Researcher: The target is an MBG domain-containing protein: MARHTIPITNGKGSIELVNGNYRATVVANGYDASTLNPKEISIVEGTNNYTFTVSGNGTLTLHVTDTGEKVSGIQVVGAKFIITDETGTTQGKEATTNQDGNALFENVPYYETNSPVIYYKQISSDGAHTFDDSVKSVIMNEQNITVEIENPNAPERNITLTDASYPSIVIKDAQITLENS

The starting design is a 93-residue minibinder: SRSSSVIIKVTYEDLKPYNLNAEQMRLAGNALAQGFRRIDDVEELLRLKVVPGPDSVTVLLALRVGGEVRYYRAAVDSDDVLTFEEVPEAEVN

Here is the predicted structure of the unmutated complex.
């Protein structure tokens, strides 16, 4: 049986190939094709473009802890991150920190030489912490990478409610409701 | 004289023995952050206990404060409302 090898450069390749049924095997450095391979594919008249999709074999963990004036180092639960391009545009992947303070991105490409760069940013925290929302990057030069991130404690806010006419009168029972838009 | 505040480190490892779920961990962190804001001149954390409840988490603290050992209870409920008070040693130890 003849074997056809299609080199892939920058995600693209081409081959002159007759119609038929083929068993495809994908090999891509930094990717796990085990659930794809072997893929049965039909090359048919009228269809000239064929797409194969593989998953990365690495993980990126973003570990978030707090910082404060008096106490720090407690993991922040509920902080949200997205994978972006270099300019901060979402690539559709989101992760939220769990009870260990970890937001996990699976299927991230990893290879040891000329390792890929992954971009991400924080888009929210848990309402009790502030955060840096700038685009960050990490070089995936290890299969499983943890990045340490700090979210400072939000300042405590003090609210005063006073009588408009008689400021020394103490308002004993009241409630102010704030809704985040 | 006004002393510089010491930053107390409380990490996941300090809280791990209490087997807190995500919401309980959030409340414990909130109780620590809010509770320590109420206490001036903290010098040292001597003991930390966490008591999870059905809709709140209570943190019990033994602290060195201004050269003396003092004991506190900080609890935060699911609406992020703090209850904070100084307590007798027997409540913490």

How does it sit?

Modeller: The binder's Ile8 and Val10 pair backbone to backbone with the target loop from Lys70 to Ile74. Helix 2 lies against that loop and reaches target Glu156, while helix 1 meets target Gln75 and Asp100. All structures and binding effects here are computed estimates, untested by experiment.

Researcher: The first trial combines K9Y, G29L and A33M. The original residues graze the target: Lys9 at Ser72 and Gly73, Gly29 at Ile74, Ala33 at Val71 and Asn153. Is the predicted effect on affinity enhancing, neutral or detrimental?

Modeller: Detrimental. No reliable pose emerges. Crowding along helix 2 is possible, but no substitution is isolated.

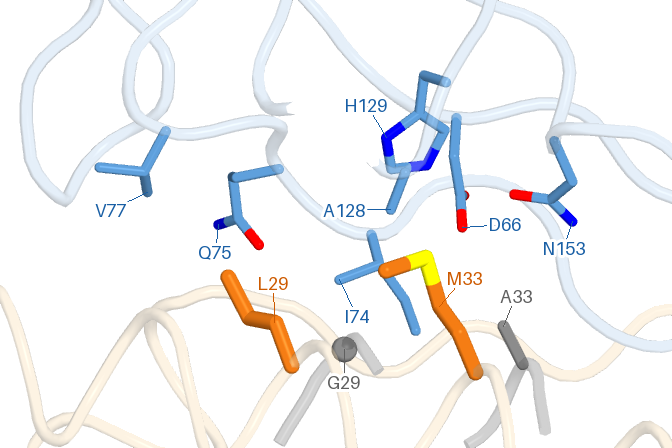
A33M and G29L near target Ile74 and Asn153, with old side chains gray, new ones orange and target residues blue. The close-ups each come from a single predicted structure, whose polar contacts are dashed; a bond that most other predictions lack is treated as absent in the text.

Researcher: Binder Asn21 brushes target Gln99, Arg26 brushes target Val77 and Asp126, and Leu32 rests on target Ile74. Do N21Y, R26K and L32I together improve or spoil modelled binding?

Modeller: They spoil it. The binder's placement becomes uncertain, so contacts cannot say why.

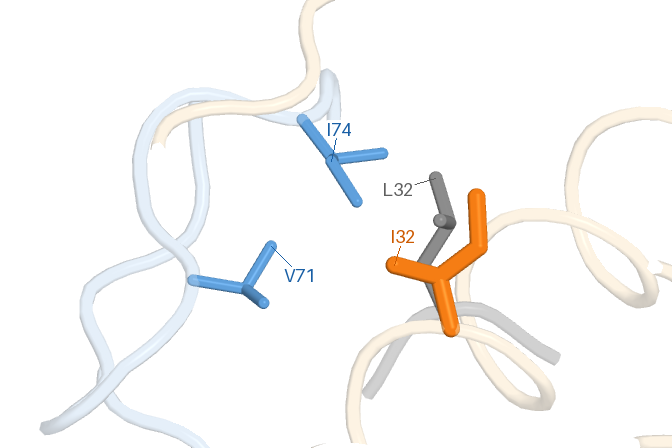
L32I beside target Val71 and Ile74.

Researcher: Binder loop residue Ile7 leans on target Val71. Is I7R predicted to bind more tightly or loosely than the template, our best design so far?

Modeller: More loosely, with no dependable pose. A long, charged side chain probably suits that nonpolar contact poorly.

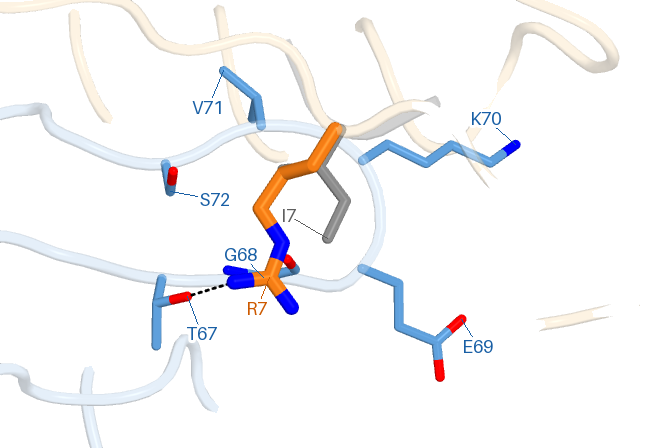
I7R beside target Val71.

Researcher: Binder Ile8 forms backbone hydrogen bonds with target Lys70 and Ser72. Classify I8P as affinity-enhancing, affinity-reducing or neutral.

Modeller: Affinity-reducing in the prediction, without a settled pose. Proline lacks the amide hydrogen used in backbone pairing, though losing the isoleucine side chain may also matter.

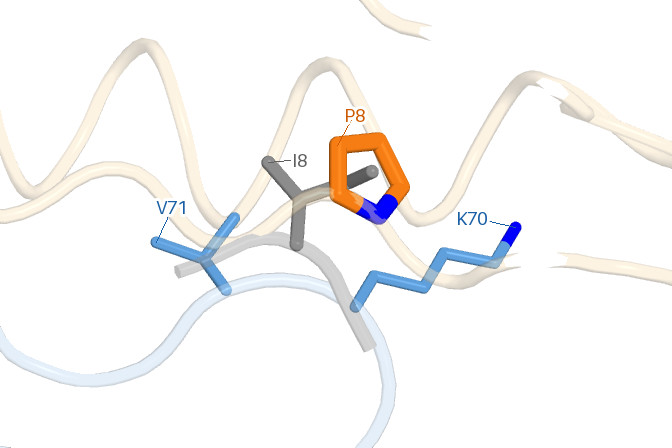
I8P near target Lys70 and Val71.

Researcher: In the loop after helix 2, binder Ile39 hydrogen-bonds through its backbone to target Lys70. What is the predicted effect of I39R?

Modeller: Detrimental. No clear pose remains; arginine may be repelled by that lysine, or isoleucine may support the loop's shape.

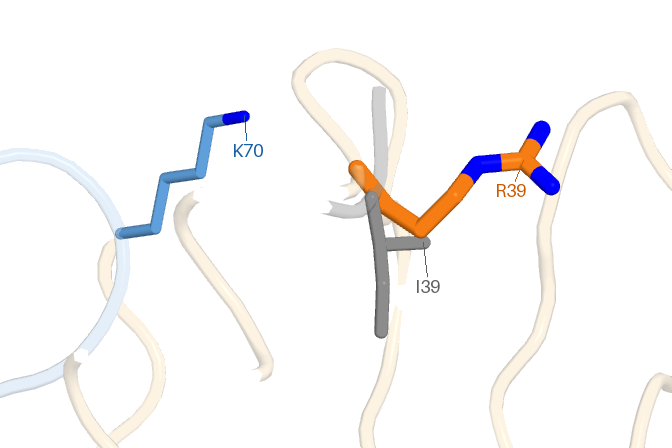
I39R near target Lys70, overlaid on the template's pose.

Researcher: Binder Tyr12, in helix 1, lies against target Gln75 and Asp100, hydrogen-bonding to the latter. Does Y12Q improve or spoil predicted binding?

Modeller: It improves it and enters the template. Gln12 hydrogen-bonds to target His63, and binder Leu15 now meets target Ile74. The slimmer polar side chain may let the helix settle closer.

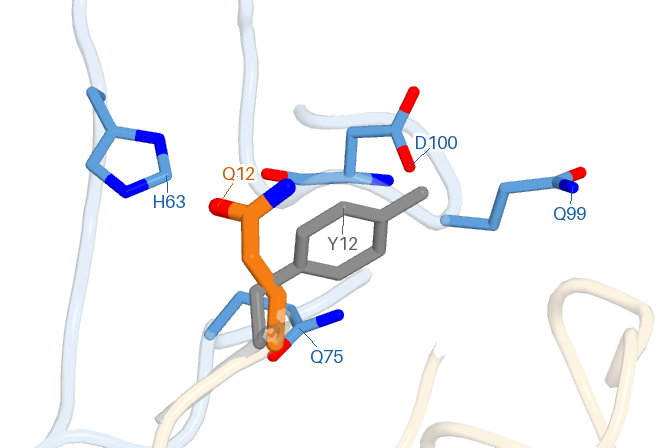
Y12Q among target His63, Gln75 and Asp100.

Researcher: Next come I7L, R38E and P88D. Binder Ile7 touches target Val71, Arg38 salt-bridges target Glu156, and Pro88 has no steady partner. Tighter or looser?

Modeller: Far looser, by prediction, with no trustworthy pose. Glutamate would face a like charge at target Glu156, a plausible but unisolated cause.

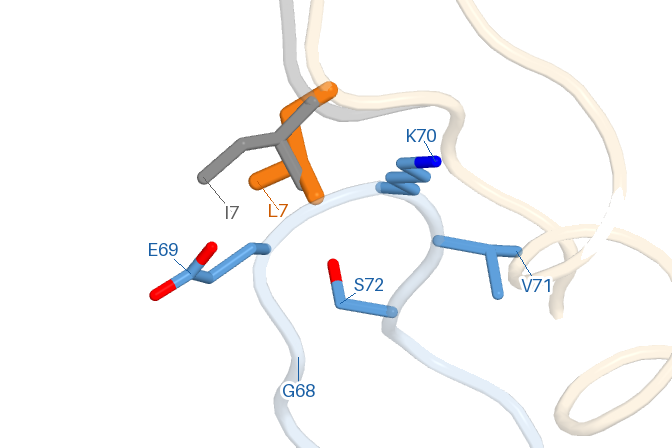
I7L beside target Val71.

Researcher: Binder Gly29, in helix 2, only skims target Ile74. How would you classify G29V?

Modeller: Strongly affinity-reducing, as modelled. No convincing placement appears, so the cause is unclear; this template may not accommodate the added bulk.

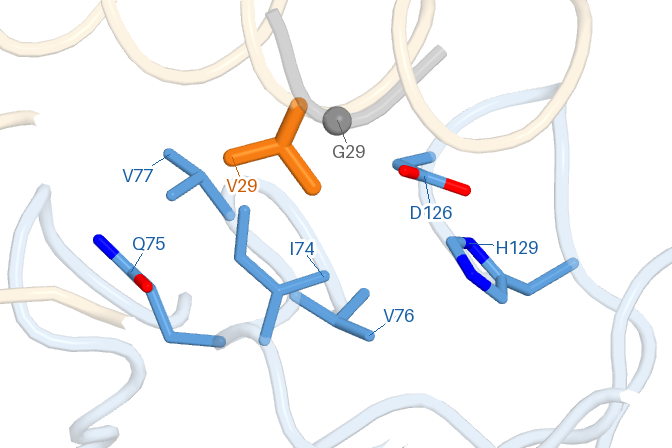
G29V near target Ile74, Val77 and His129.

Researcher: I8K replaces the binder isoleucine whose backbone pairs with target Lys70 and Ser72. Enhancing, neutral or detrimental?

Modeller: Highly detrimental to predicted affinity, leaving the pose unresolved. Unlike proline, lysine keeps its amide hydrogen, which suggests isoleucine itself helps shape the pairing segment.

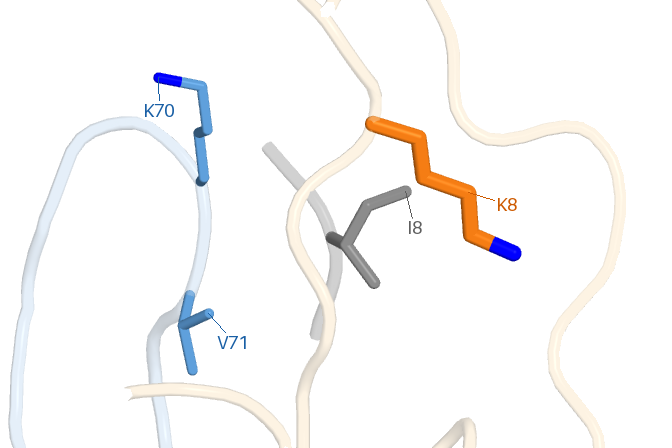
I8K near target Lys70 and Val71.

Researcher: Binder Ala33, in helix 2, just reaches target Val71 and Asn153. Does A33V help or spoil binding?

Modeller: It greatly improves predicted binding and joins the template. Val33 nestles against target Asn153, perhaps filling a small gap. Binder Gln12 gains packing and a hydrogen bond with target Asp100, while binder Leu15 and Phe36 lose target Ile74 and Lys70, respectively.

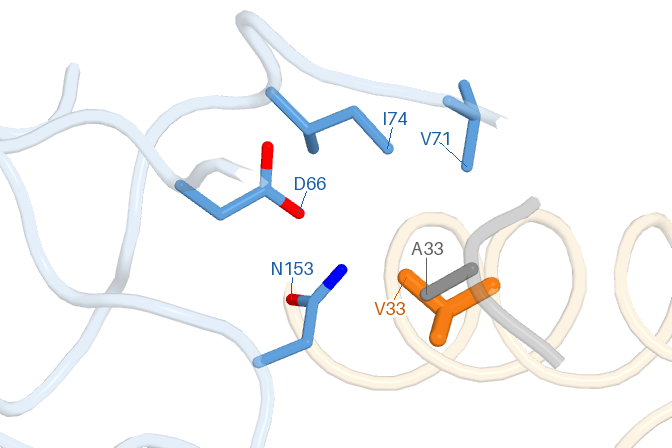
A33V near target Val71 and Asn153.

Researcher: Consider V6T, G29V and N30V. Binder Val6 grazes target Glu69 and Lys70, Gly29 grazes target Ile74, and Asn30 lacks a steady contact. Tighter or looser than the template?

Modeller: Predicted tighter, and all three carry forward. Val29 presses on target Ile74 and Val30 on target Ala128, while Thr6 skims target Lys70. Binder Arg26 engages target Val77 and the Asp126 backbone. Target Ile74 trades binder Val10 and Leu32 for Leu15, and target Asn153 loses binder Val33. Since G29V hurt earlier, its fit seems to depend on Val33 or the accompanying substitutions.

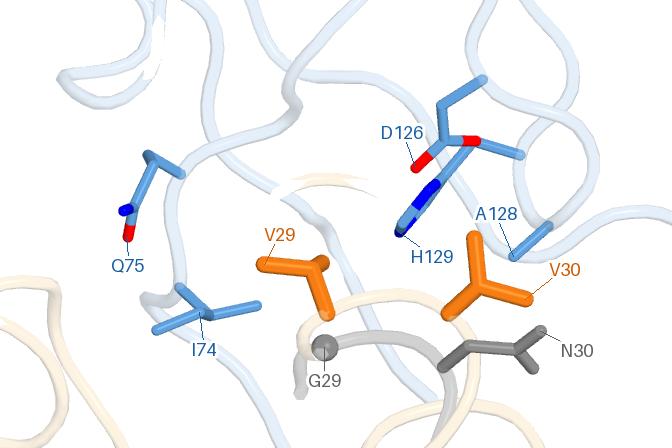
G29V and N30V near target Ile74 and Ala128.

Researcher: Binder Leu15 contacts target Ile74, Gln34 contacts target Ala128, and Asp80, in strand 4, brushes target Gly127. Classify the variant with L15I, Q34D and D80Q.

Modeller: Affinity-reducing, as computed. Ile15 keeps its contact, but Asp34 hardly reaches its partner. Gln80 bonds to the backbone of target Asp126 while binder Arg26 loses that residue, possibly a poor exchange.

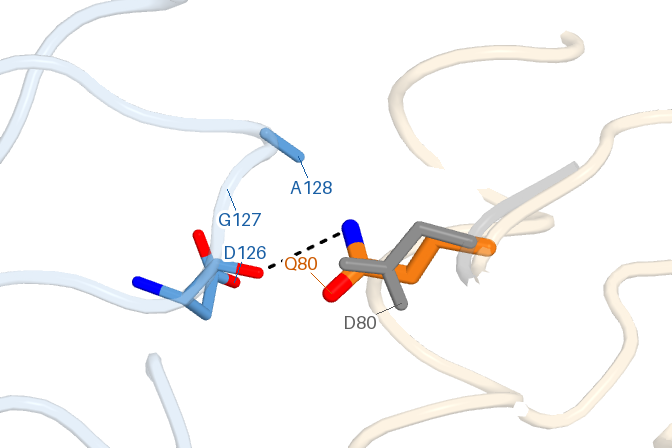
D80Q near target Asp126 and Gly127.

Researcher: Binder Val30 and Val33 now rest on target Ala128 and His129, respectively, and Ile39's backbone bonds to target Lys70. What effect do V30Y, V33I and I39D have?

Modeller: A strongly detrimental one on predicted affinity. Tyr30 and Ile33 touch more of the target, but the pose shifts, Asp39 disengages, and binder Ile7 and Ile8 lose their packing and backbone pairing, respectively. Larger helix side chains may pry the binder out of register.

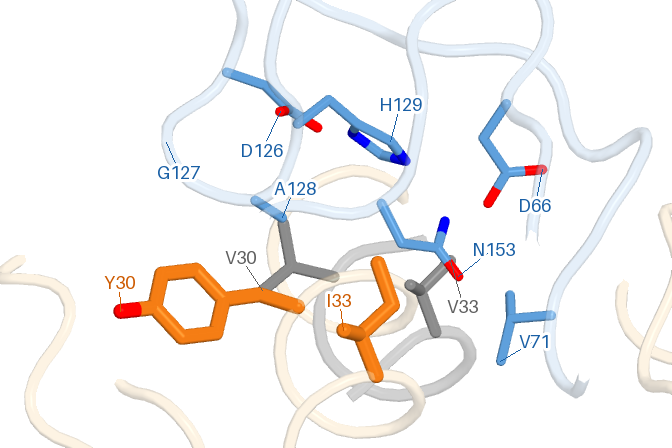
V33I and V30Y near target Ala128, His129 and Asn153.

Researcher: Binder Ile7 sits on target Val71, Lys16 has no steady contact, and Leu20 skims target Gln99. Do I7K, K16H and L20Q improve or spoil expected binding?

Modeller: They spoil it badly, leaving no credible pose. This echoes I7R, though the other substitutions may contribute.

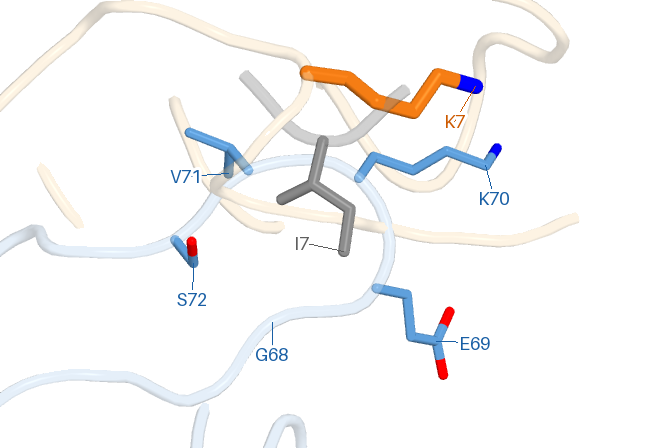
I7K near target Val71, overlaid on the template's pose.

Researcher: Binder Gln12 meets target Gln75, Leu20 grazes target Gln99, and Arg26 holds target Val77 and Asp126. With Q12R, L20F and R26M, is modelled binding tighter or looser?

Modeller: Far looser, with placement uncertain. Methionine cannot reproduce arginine's hydrogen bond to the target backbone, which may be part of the cost.

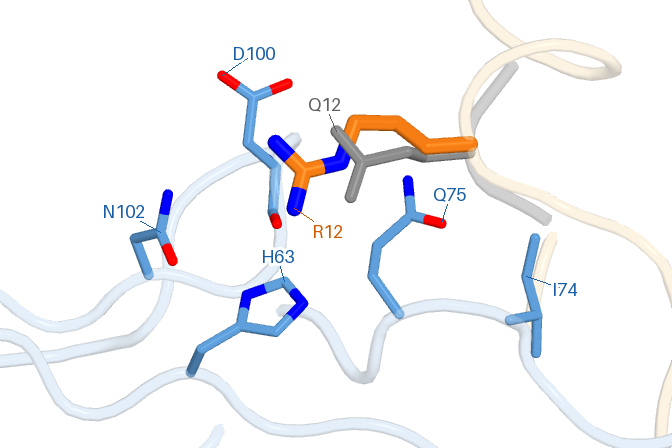
Q12R near target His63, Gln75 and Asp100, overlaid on the template's pose.

Researcher: Binder Lys9 brushes target Ser72, Met25 contacts target Val77 and Gln99, and Val30 contacts target Ala128. Classify K9L, M25H and V30R together.

Modeller: Strongly affinity-reducing in the prediction. Leu9, His25 and Arg30 bond to the target backbone at Lys70, Gln75 and Gly127, respectively, but the binder shifts and loses its Ile7 packing and Ile8 pairing. The new bonds apparently cannot compensate.

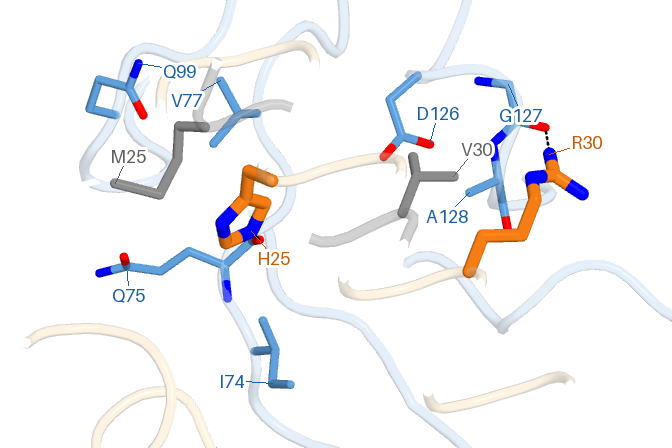
M25H and V30R near target Gln75, Val77 and Gly127.

Researcher: I7E replaces the binder isoleucine lying against target Val71. Is the predicted effect enhancing, neutral or detrimental?

Modeller: Detrimental. Glu7 finds no steady partner, and backbone bonds disappear from binder Ile8 to target Ser72 and from binder Val10 to target Ser72 and Ile74. Ile7's packing probably steadies that pairing.

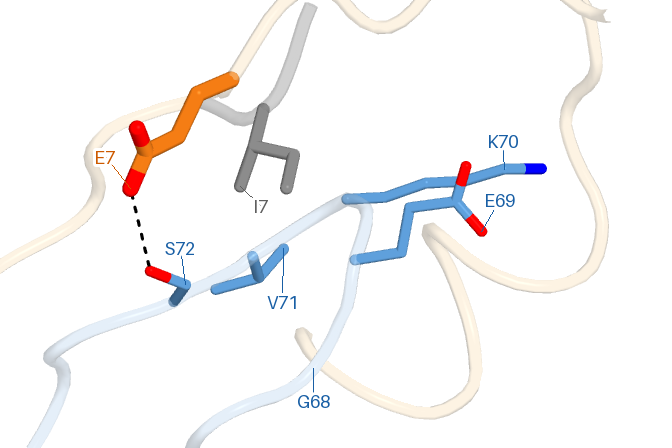
I7E near target Glu69, Val71 and Ser72.

Researcher: Which design is best overall?

Modeller: The one carrying V6T, Y12Q, G29V, N30V and A33V, with a confidently modelled interface and far better predicted binding than the start: SRSSSTIIKVTQEDLKPYNLNAEQMRLAVVALVQGFRRIDDVEELLRLKVVPGPDSVTVLLALRVGGEVRYYRAAVDSDDVLTFEEVPEAEVN

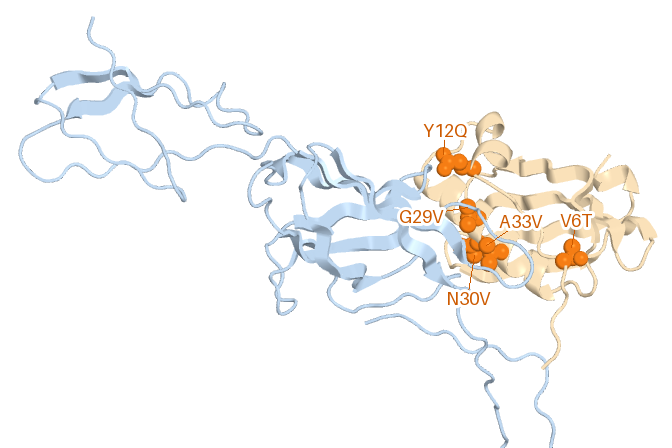
The final complex, with the target pale blue, the binder pale orange and side chains that differ from the start as orange spheres.

Researcher: What does this target want from a binder?

Modeller: The predictions favor backbone pairing from binder Ile8 and Val10 to the target's Lys70 to Ile74 loop, with nonpolar Ile7 and Phe36 covering target Val71. They prefer glutamine to tyrosine at binder position 12, and valine to alanine at 33. In that setting, binder valines at 29 and 30 together suit the nonpolar target Ile74 and Ala128.

Around this core, the favored design keeps binder Met25 on target Val77, binder Arg26 bonded to the target Asp126 backbone, and salt bridges from binder Arg37 and Asp40 to target Glu69 and Lys70, respectively.

The predictions disfavor charge at binder positions 7, 8 and 39, proline at 8, and Val29 without its accompanying changes. Less certainly, because they come in combinations, they also disfavor bulkier residues at 30 and 33 and charge reversal at 38. Extra contacts appear not to pay when they disrupt the backbone pairing.